The starting design is a 64-residue minibinder against an ArpU family transcriptional regulator, or possibly one domain of it. Every structure and binding outcome here comes from computational prediction, not measurement.

Target: MVLDEIETARRAYYFLKSYKSLHTLAERKNERGAFKDKAVELVTEIEAYRDNLDEVKREIFANLFTKKPKETKKLCDLYKVLCVDKIEYRHLKTEILLDFAKSYRKGALLVYKT

Starting binder: QSEALLIGVLINYAPEVTGLTMEDGLEVEDDDENDPLAQLSADEIERRMRRVQRRLERERAAAQ

Here is the predicted structure of the unmutated complex.
């Protein structure tokens, strides 16, 4: 079967965009919510993946998904710090998304072409 | 099974809150000062995720 890279990257992107919401649930002091335990688990898994990336990809991943809004760099500043342009940034972003999807939970995010 | 449903909830939840599409997210600059996903309370997050979950459960049941 052939991987659908566009749909796979799309699923990974939306899943990872939920990190901030999951982090909010994980910090919740009320332990009665079923989502809290799952939120802690998913946040831990996402942070572990982030922390094993090389420096350039780790900064891109963090800036996209895991930084707080006040810590987020504007793209023009990010490009300067990483010594990349817009085209290279886009390629790295897609590469990160596909790599995450291939490694996360035995391919739970993968989509194949029919 | 519950893990597959949770992942499906999150994939549908995020675009509903942000209004972003894959094409917009990949082509638009990621400079969002007012990221709505960072501003929702835990109670609001839970309500929205439960709404998505109930919808996905109905769609699954209707497809059988």
């Amino acid at each position: 079967m052939v991987l659908d890279e566009i749909e796979t990257a799309r699923r990974a992107y939306y899943f990872l965009k939920s990190y901030k919401s999951l982090h909010t649930l994980a910090e919740r002091k009320n332990e009665r919510g079923a989502f809290k335990d799952k939120a802690v688990e998913l946040v831990t898994e996402i942070e572990a993946y982030r922390d094993n990336l090389d420096e350039v990809k780790r900064e891109i991943f963090a800036n996209l998904f895991t930084k707080k809004p006040k810590e987020t760099k504007k793209l023009c500043d990010l490009y300067k710090v990483l010594c990349v342009d817009k085209i290279e940034y886009r390629h790295l972003k897609t590469e990160i998304l596909l790599d995450f999807a291939k490694s996360y939970r035995k391919g739970a995010l993968l989509v194949y072409k029919t | 099974q519950s893990e597959a449903l949770l992942i499906g909830v999150l994939i549908n939840y995020a675009p509903e809150v942000t209004g972003l599409t894959m094409e917009d997210g990949l082509e638009v600059e990621d400079d969002d000062e007012n990221d709505p996903l960072a501003q929702l309370s835990a109670d609001e997050i839970e309500r929205r995720m439960r709404r998505v979950q109930r919808r996905l459960e109905r769609e699954r049941a209707a497809a059988q």

The binder's first helix lays Ile7, Leu10 and Ile11 around target Phe15. Its short second helix sits by target Arg10, Tyr13 and Tyr14, an acidic loop pairs with target Lys20 and Lys93, and the third helix covers target Leu25, Arg28 and Phe35. Each variant makes swaps in the best binder so far, the incumbent.

## Gly25→Ala and Asp32→Asn

Gly25, in helix 2, makes a backbone hydrogen bond to target Lys93, while loop residue Asp32 has no stable partner. Introduce these swaps and predicted binding improves, making this the incumbent. Ala25 nestles against target Arg10, Tyr13 and Tyr14, and Asn32 reaches target Thr72 and hydrogen-bonds to the Asn63 backbone. Alanine may fill a hollow and steady the helix, though this variant cannot apportion the credit.

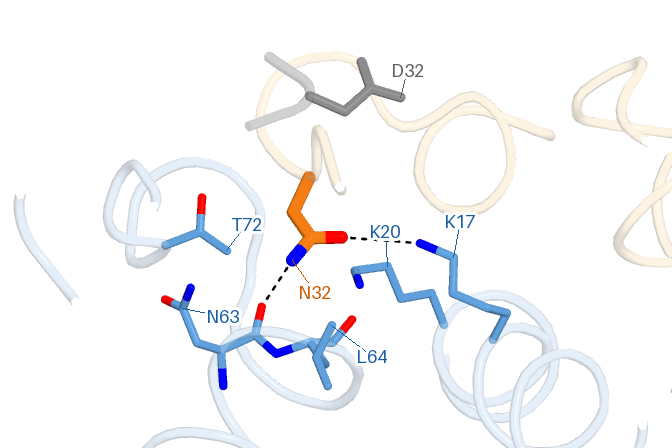
Asp32→Asn, with the old side chain gray, the new one orange, and target residues including Asn63 and Thr72 blue. Dashes in these pictures mark polar contacts in a single prediction; the description keeps to bonds found in a majority of the models.

## Ala25→Trp

Ala25 rests on target Arg10, Tyr13 and Tyr14. For tryptophan here, the model expects binding probably to fall, so alanine stays. Trp25 gains target Ala9 and Leu97, but both it and binder Met22 lose target Tyr14, suggesting that the bulky ring displaces helix 2.

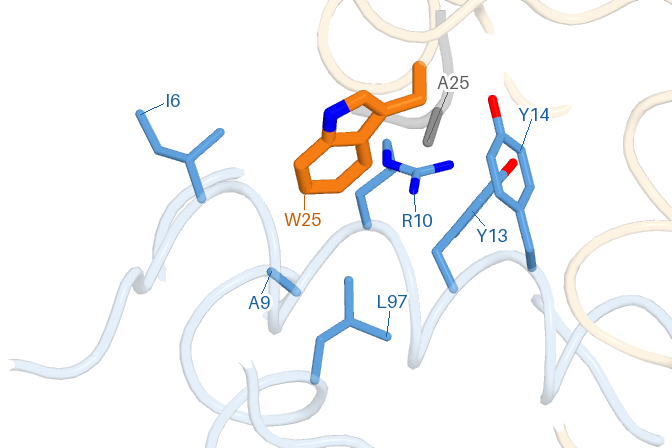
Ala25→Trp among target Ala9, Arg10, Tyr13, Tyr14 and Leu97.

## Leu10→Ala and Leu26→Ala

Leu10, in helix 1, contacts target Phe15, Ser18 and Leu22; Leu26, in helix 2, contacts target Ala9 and Arg10. This variant's computed binding is far weaker than the incumbent's. Ala10 retains only target Phe15, and Ala26 makes just a backbone hydrogen bond to target Lys93. Lost hydrophobic packing at either or both sites is the likely cause.

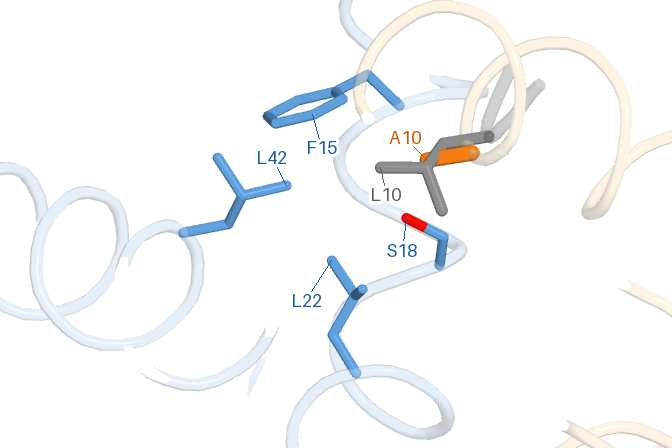
Leu10→Ala beside target Phe15, Ser18, Leu22 and Leu42.

## Asp24→Phe

Asp24, in helix 2, only grazes target Tyr14. The swap severely compromises predicted affinity. Phe24 finds no lasting partner, and binder Met22 and Glu23 lose packing on the target. An exposed ring may unsettle the helix, although the contacts do not fully explain so large a drop.

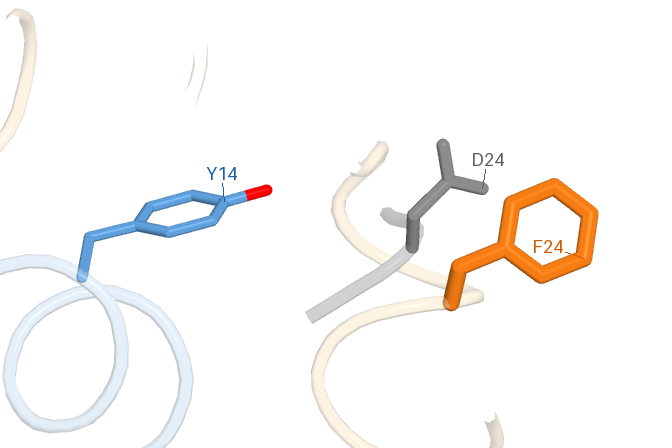
Asp24→Phe near target Tyr14.

## Ile11→Gln and Leu26→Ile

Ile11, in helix 1, lies against target Arg11, Phe15 and Leu109, and Leu26 against target Ala9 and Arg10. With the incumbent as the baseline, the pair sharply lowers modelled affinity. Gln11 keeps only target Arg11, and Ile26 only target Ala9. A polar amide plausibly suits the greasy patch poorly, while isoleucine's earlier branching may spoil the fit.

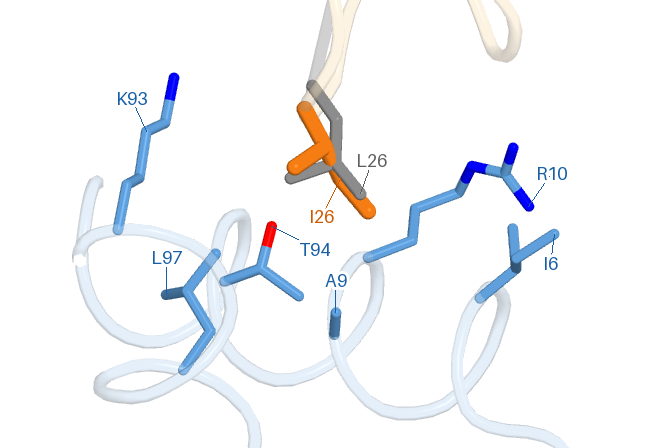
Leu26→Ile with target residues including Ile6, Ala9 and Arg10.

## Pro15→Met

Pro15, in helix 1, touches target Tyr14. Introduce methionine and you get better predicted binding, and a new incumbent. Met15 keeps that contact, binder Ile11 joins it on the ring, and Ile7 gains target Ala108 and Leu109, though a few other helix 1 contacts lapse. Replacing rigid proline with a flexible hydrophobic residue may let the helix settle more favorably.

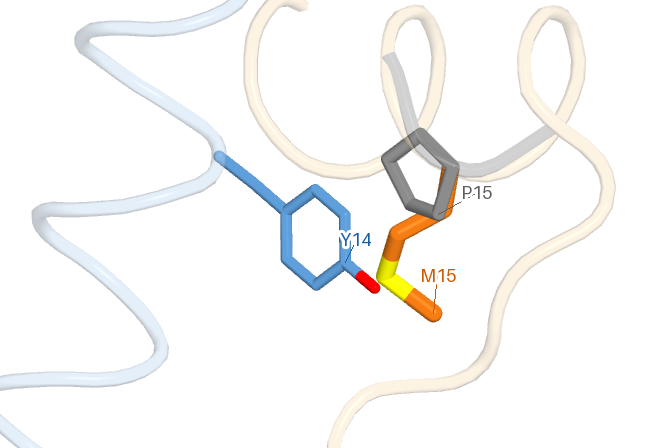
Pro15→Met beside target Tyr14.

## Glu33→Trp and Ala42→Val

Loop residue Glu33 leans on target Lys74, and Ala42, in helix 3, on target Arg28. For this pair, the model expects binding to hold, and the incumbent stays. Val42 adds target Thr24 and Leu25, while Trp33 merely brushes target Pro69 and Thr72. A gain and a loss may cancel, or neither may matter much.

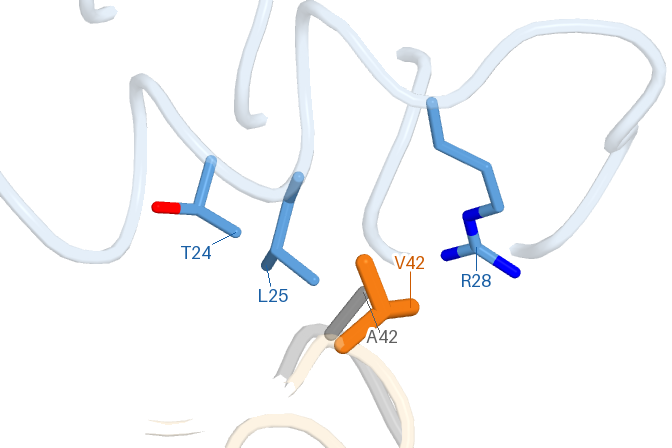
Ala42→Val beside target Thr24, Leu25 and Arg28.

## Ile7→Glu and Ala38→Trp

Ile7, in helix 1, contacts target Phe15, Ala108 and Leu109; loop residue Ala38 contacts target Lys20 and Pro69. Predicted binding is on par with the incumbent's, so neither swap is kept. Glu7 adds a hydrogen bond to target Tyr104, and Trp38 spreads onto target Tyr19, His23, Lys67 and Lys68. Binder Glu3 loses its salt bridge to target Arg105, which may offset these gains.

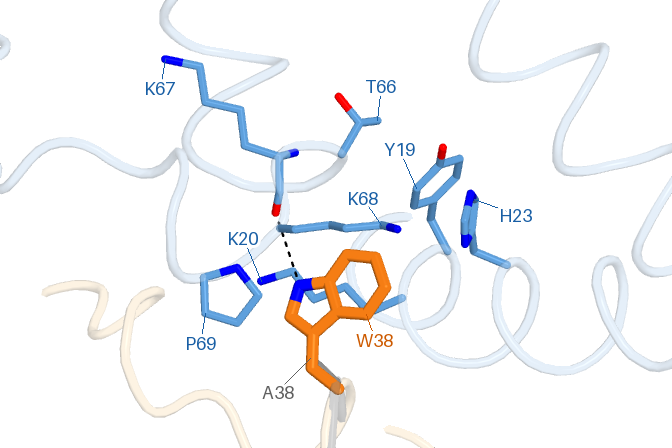
Ala38→Trp among target Tyr19, Lys20, His23 and Thr66 through Pro69.

## Asn32→Glu and Asp35→Met

In the loop, Asn32 bonds to the target's Asn63 backbone, and Asp35 forms salt bridges with target Lys17 and Lys20. These swaps badly compromise computed affinity. Neither new residue holds on to the target. Losing the acid beside two lysines is a plausible cause, but its effect is not isolated.

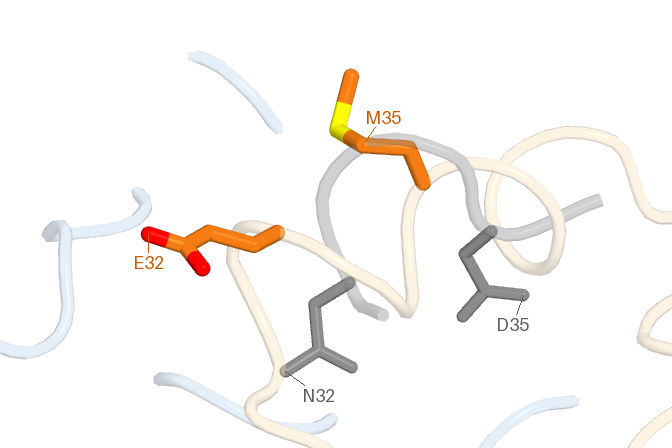
Asn32→Glu and Asp35→Met, with the old binder laid onto the new pose and no target residue close enough to draw.

## Glu23→Tyr

Glu23, in helix 2, skims target Arg10. Relative to the incumbent, tyrosine keeps predicted affinity near baseline and is not adopted. Tyr23 makes the same glancing contact, suggesting a position at the interface's edge.

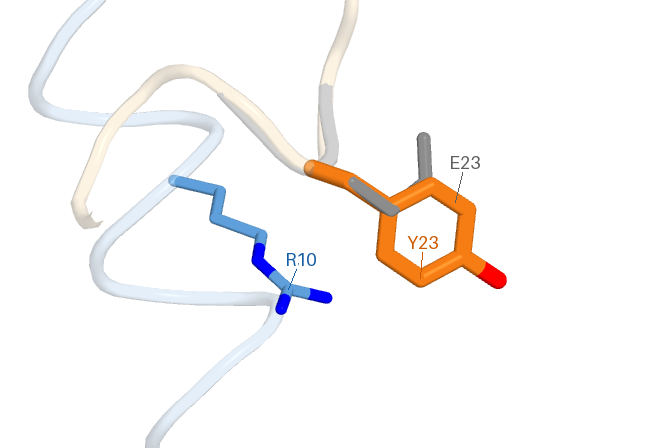
Glu23→Tyr near target Arg10.

## Glu23→Trp

The same Glu23, only just touching target Arg10, now receives a larger ring. Introduce tryptophan and there is no real shift in modelled binding, so glutamate remains. Trp23 also scarcely reaches the arginine, so its extra surface probably faces solvent.

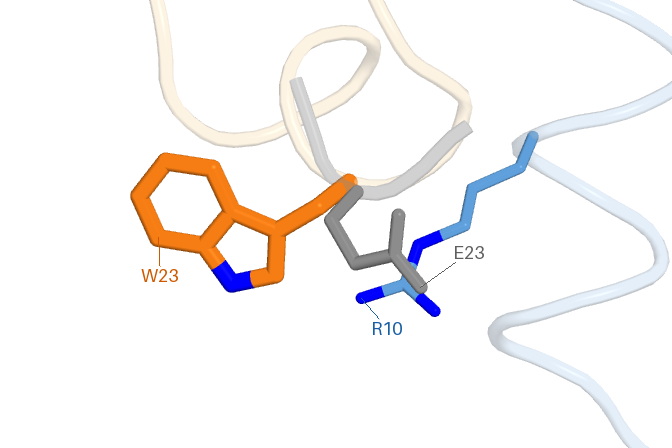
Glu23→Trp near target Arg10.

## Leu37→Ile and Glu46→Leu

Loop residue Leu37 rests on target Lys17 and makes a backbone hydrogen bond to target Ser21; Glu46, in helix 3, pairs with target Arg28. For these swaps, the model expects binding to fall steeply. Ile37 loses its hold, and Leu46 trades the salt bridge for packing on target Leu25 and Phe35. The new packing apparently cannot cover the combined losses.

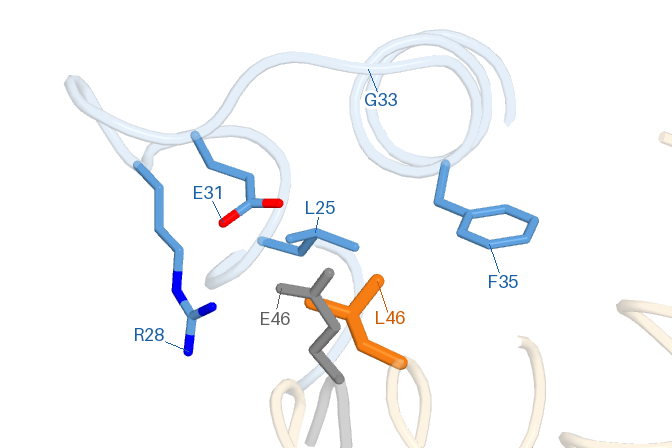
Glu46→Leu with target residues including Leu25, Arg28 and Phe35.

## Ala25→Val

Ala25 fits its methyl group against target Arg10, Tyr13 and Tyr14. The valine variant's predicted binding is weaker than the incumbent's. Val25 keeps all three partners, but binder Met22 loses target Arg11 and binder Leu26 loses target Ile6. As with tryptophan, extra bulk seems to push neighbors out of place.

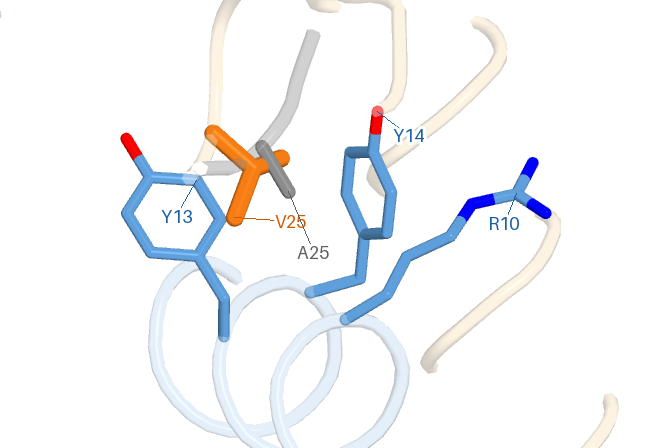
Ala25→Val beside target Arg10, Tyr13 and Tyr14.

## Glu23→Asn and Leu37→Arg

Glu23 lightly touches target Arg10, while Leu37 engages target Lys17 and Ser21. The swaps greatly reduce expected affinity. The binder cannot be placed reliably, so its new contacts are unknown. Repulsion between Arg37 and target Lys17 is conceivable, but the isoleucine variant also suffers, so losing leucine's fit may be the common thread.

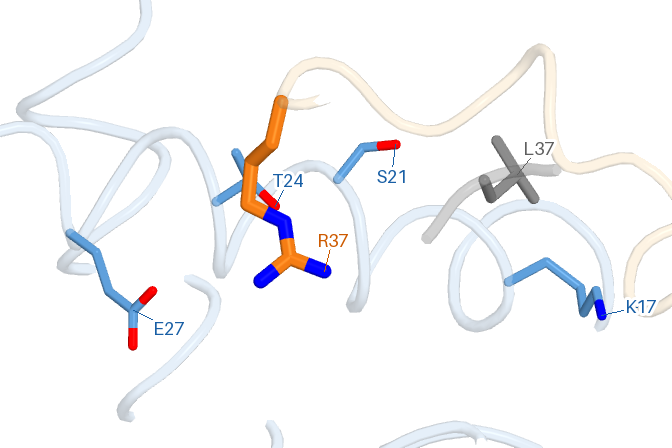
Leu37→Arg, with the variant laid onto the earlier design's pose, near target Lys17, Ser21, Thr24 and Glu27.

## Asn32→Asp

Asn32 touches target Thr72 and bonds to the target's Asn63 backbone. Against the incumbent, restoring aspartate leaves computed affinity about level, and asparagine stays. Asp32 has no stable contact, though binder Asp31 picks up target Lys74 and Leu75. This suggests that Ala25 supplies most of the first variant's gain.

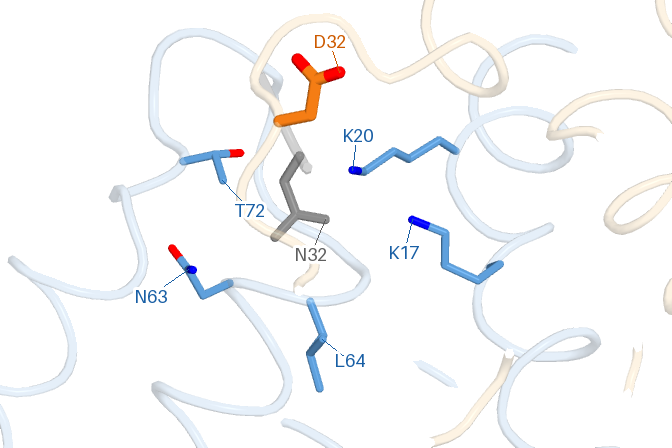
Asn32→Asp with target residues including Asn63, Leu64 and Thr72.

## Asp30→Glu

Loop residue Asp30 hydrogen-bonds to target Tyr13 and Tyr89, touches Leu64 and forms a salt bridge with Lys93. Introduce glutamate and predicted binding hardly moves, leaving the incumbent in place. Glu30 retains only target Tyr13 and Lys93, so preserving the charge pair may be enough.

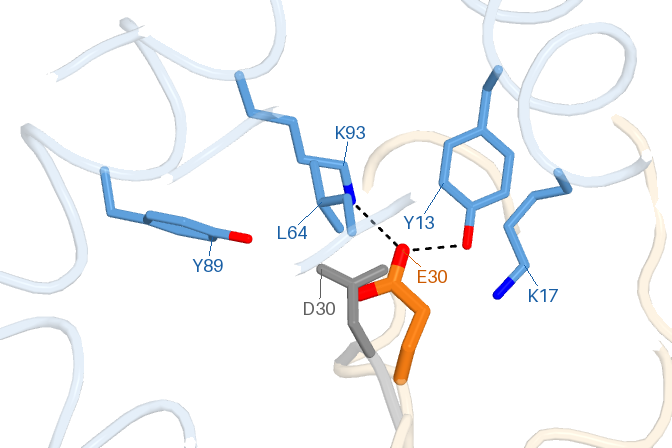
Asp30→Glu among target Tyr13, Lys17, Leu64, Tyr89 and Lys93.

## Leu20→Asp and Leu26→Asp

Leu20, in the loop before helix 2, lies on target Tyr14, and Leu26 on target Ile6, Ala9 and Arg10. For these swaps, the model expects binding to fall. Asp20 stays on the tyrosine and adds a hydrogen bond, but Asp26 leaves its patch and only grazes target Arg90 and Thr94. A short acid probably cannot replace leucine's packing there, though either swap could contribute.

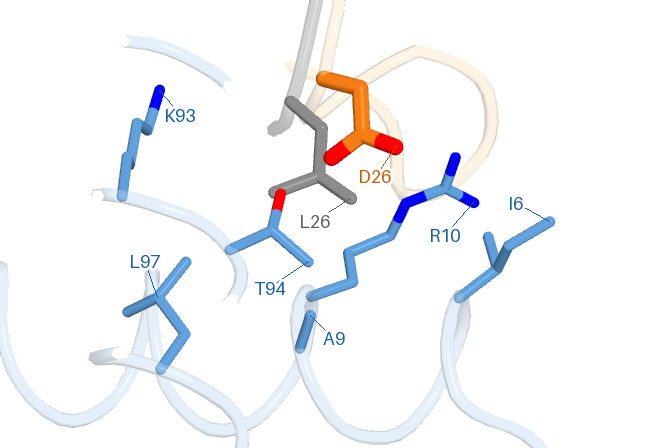
Leu26→Asp with target residues including Ile6, Ala9, Arg10 and Thr94.

## The resulting design

The best design carries Gly25→Ala, Asp32→Asn and Pro15→Met. It is predicted to bind far better than the start, with a confidently modelled interface.

Final binder: QSEALLIGVLINYAMEVTGLTMEDALEVEDDNENDPLAQLSADEIERRMRRVQRRLERERAAAQ

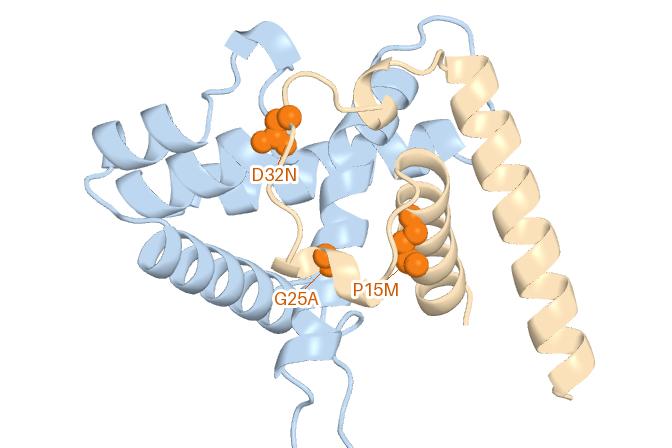
The final complex, with the target pale blue, the binder pale orange, and the changed side chains Met15, Ala25 and Asn32 as orange spheres.

The predictions favor hydrophobic side chains along the target surface from Ile6 to Leu25. The clearest preferences are methionine over proline at binder position 15, against target Tyr14, and a small alanine at 25. Paired swaps also argue for keeping binder Leu10, Ile11, Leu26 and Leu37, and perhaps Leu20, without isolating any one.

Around that core, the predictions favor acids facing the target's basic residues: binder Asp35 by Lys17 and Lys20, binder Glu46 by Arg28 (both inferred from paired swaps), and either acid at binder position 30 by Lys93. They discourage bulk at binder position 25, phenylalanine at 24, and assuming that isoleucine can stand in for leucine. Aromatic rings at 23 bring no predicted gain, and neither do the variants with extra contacts at 38 and 42.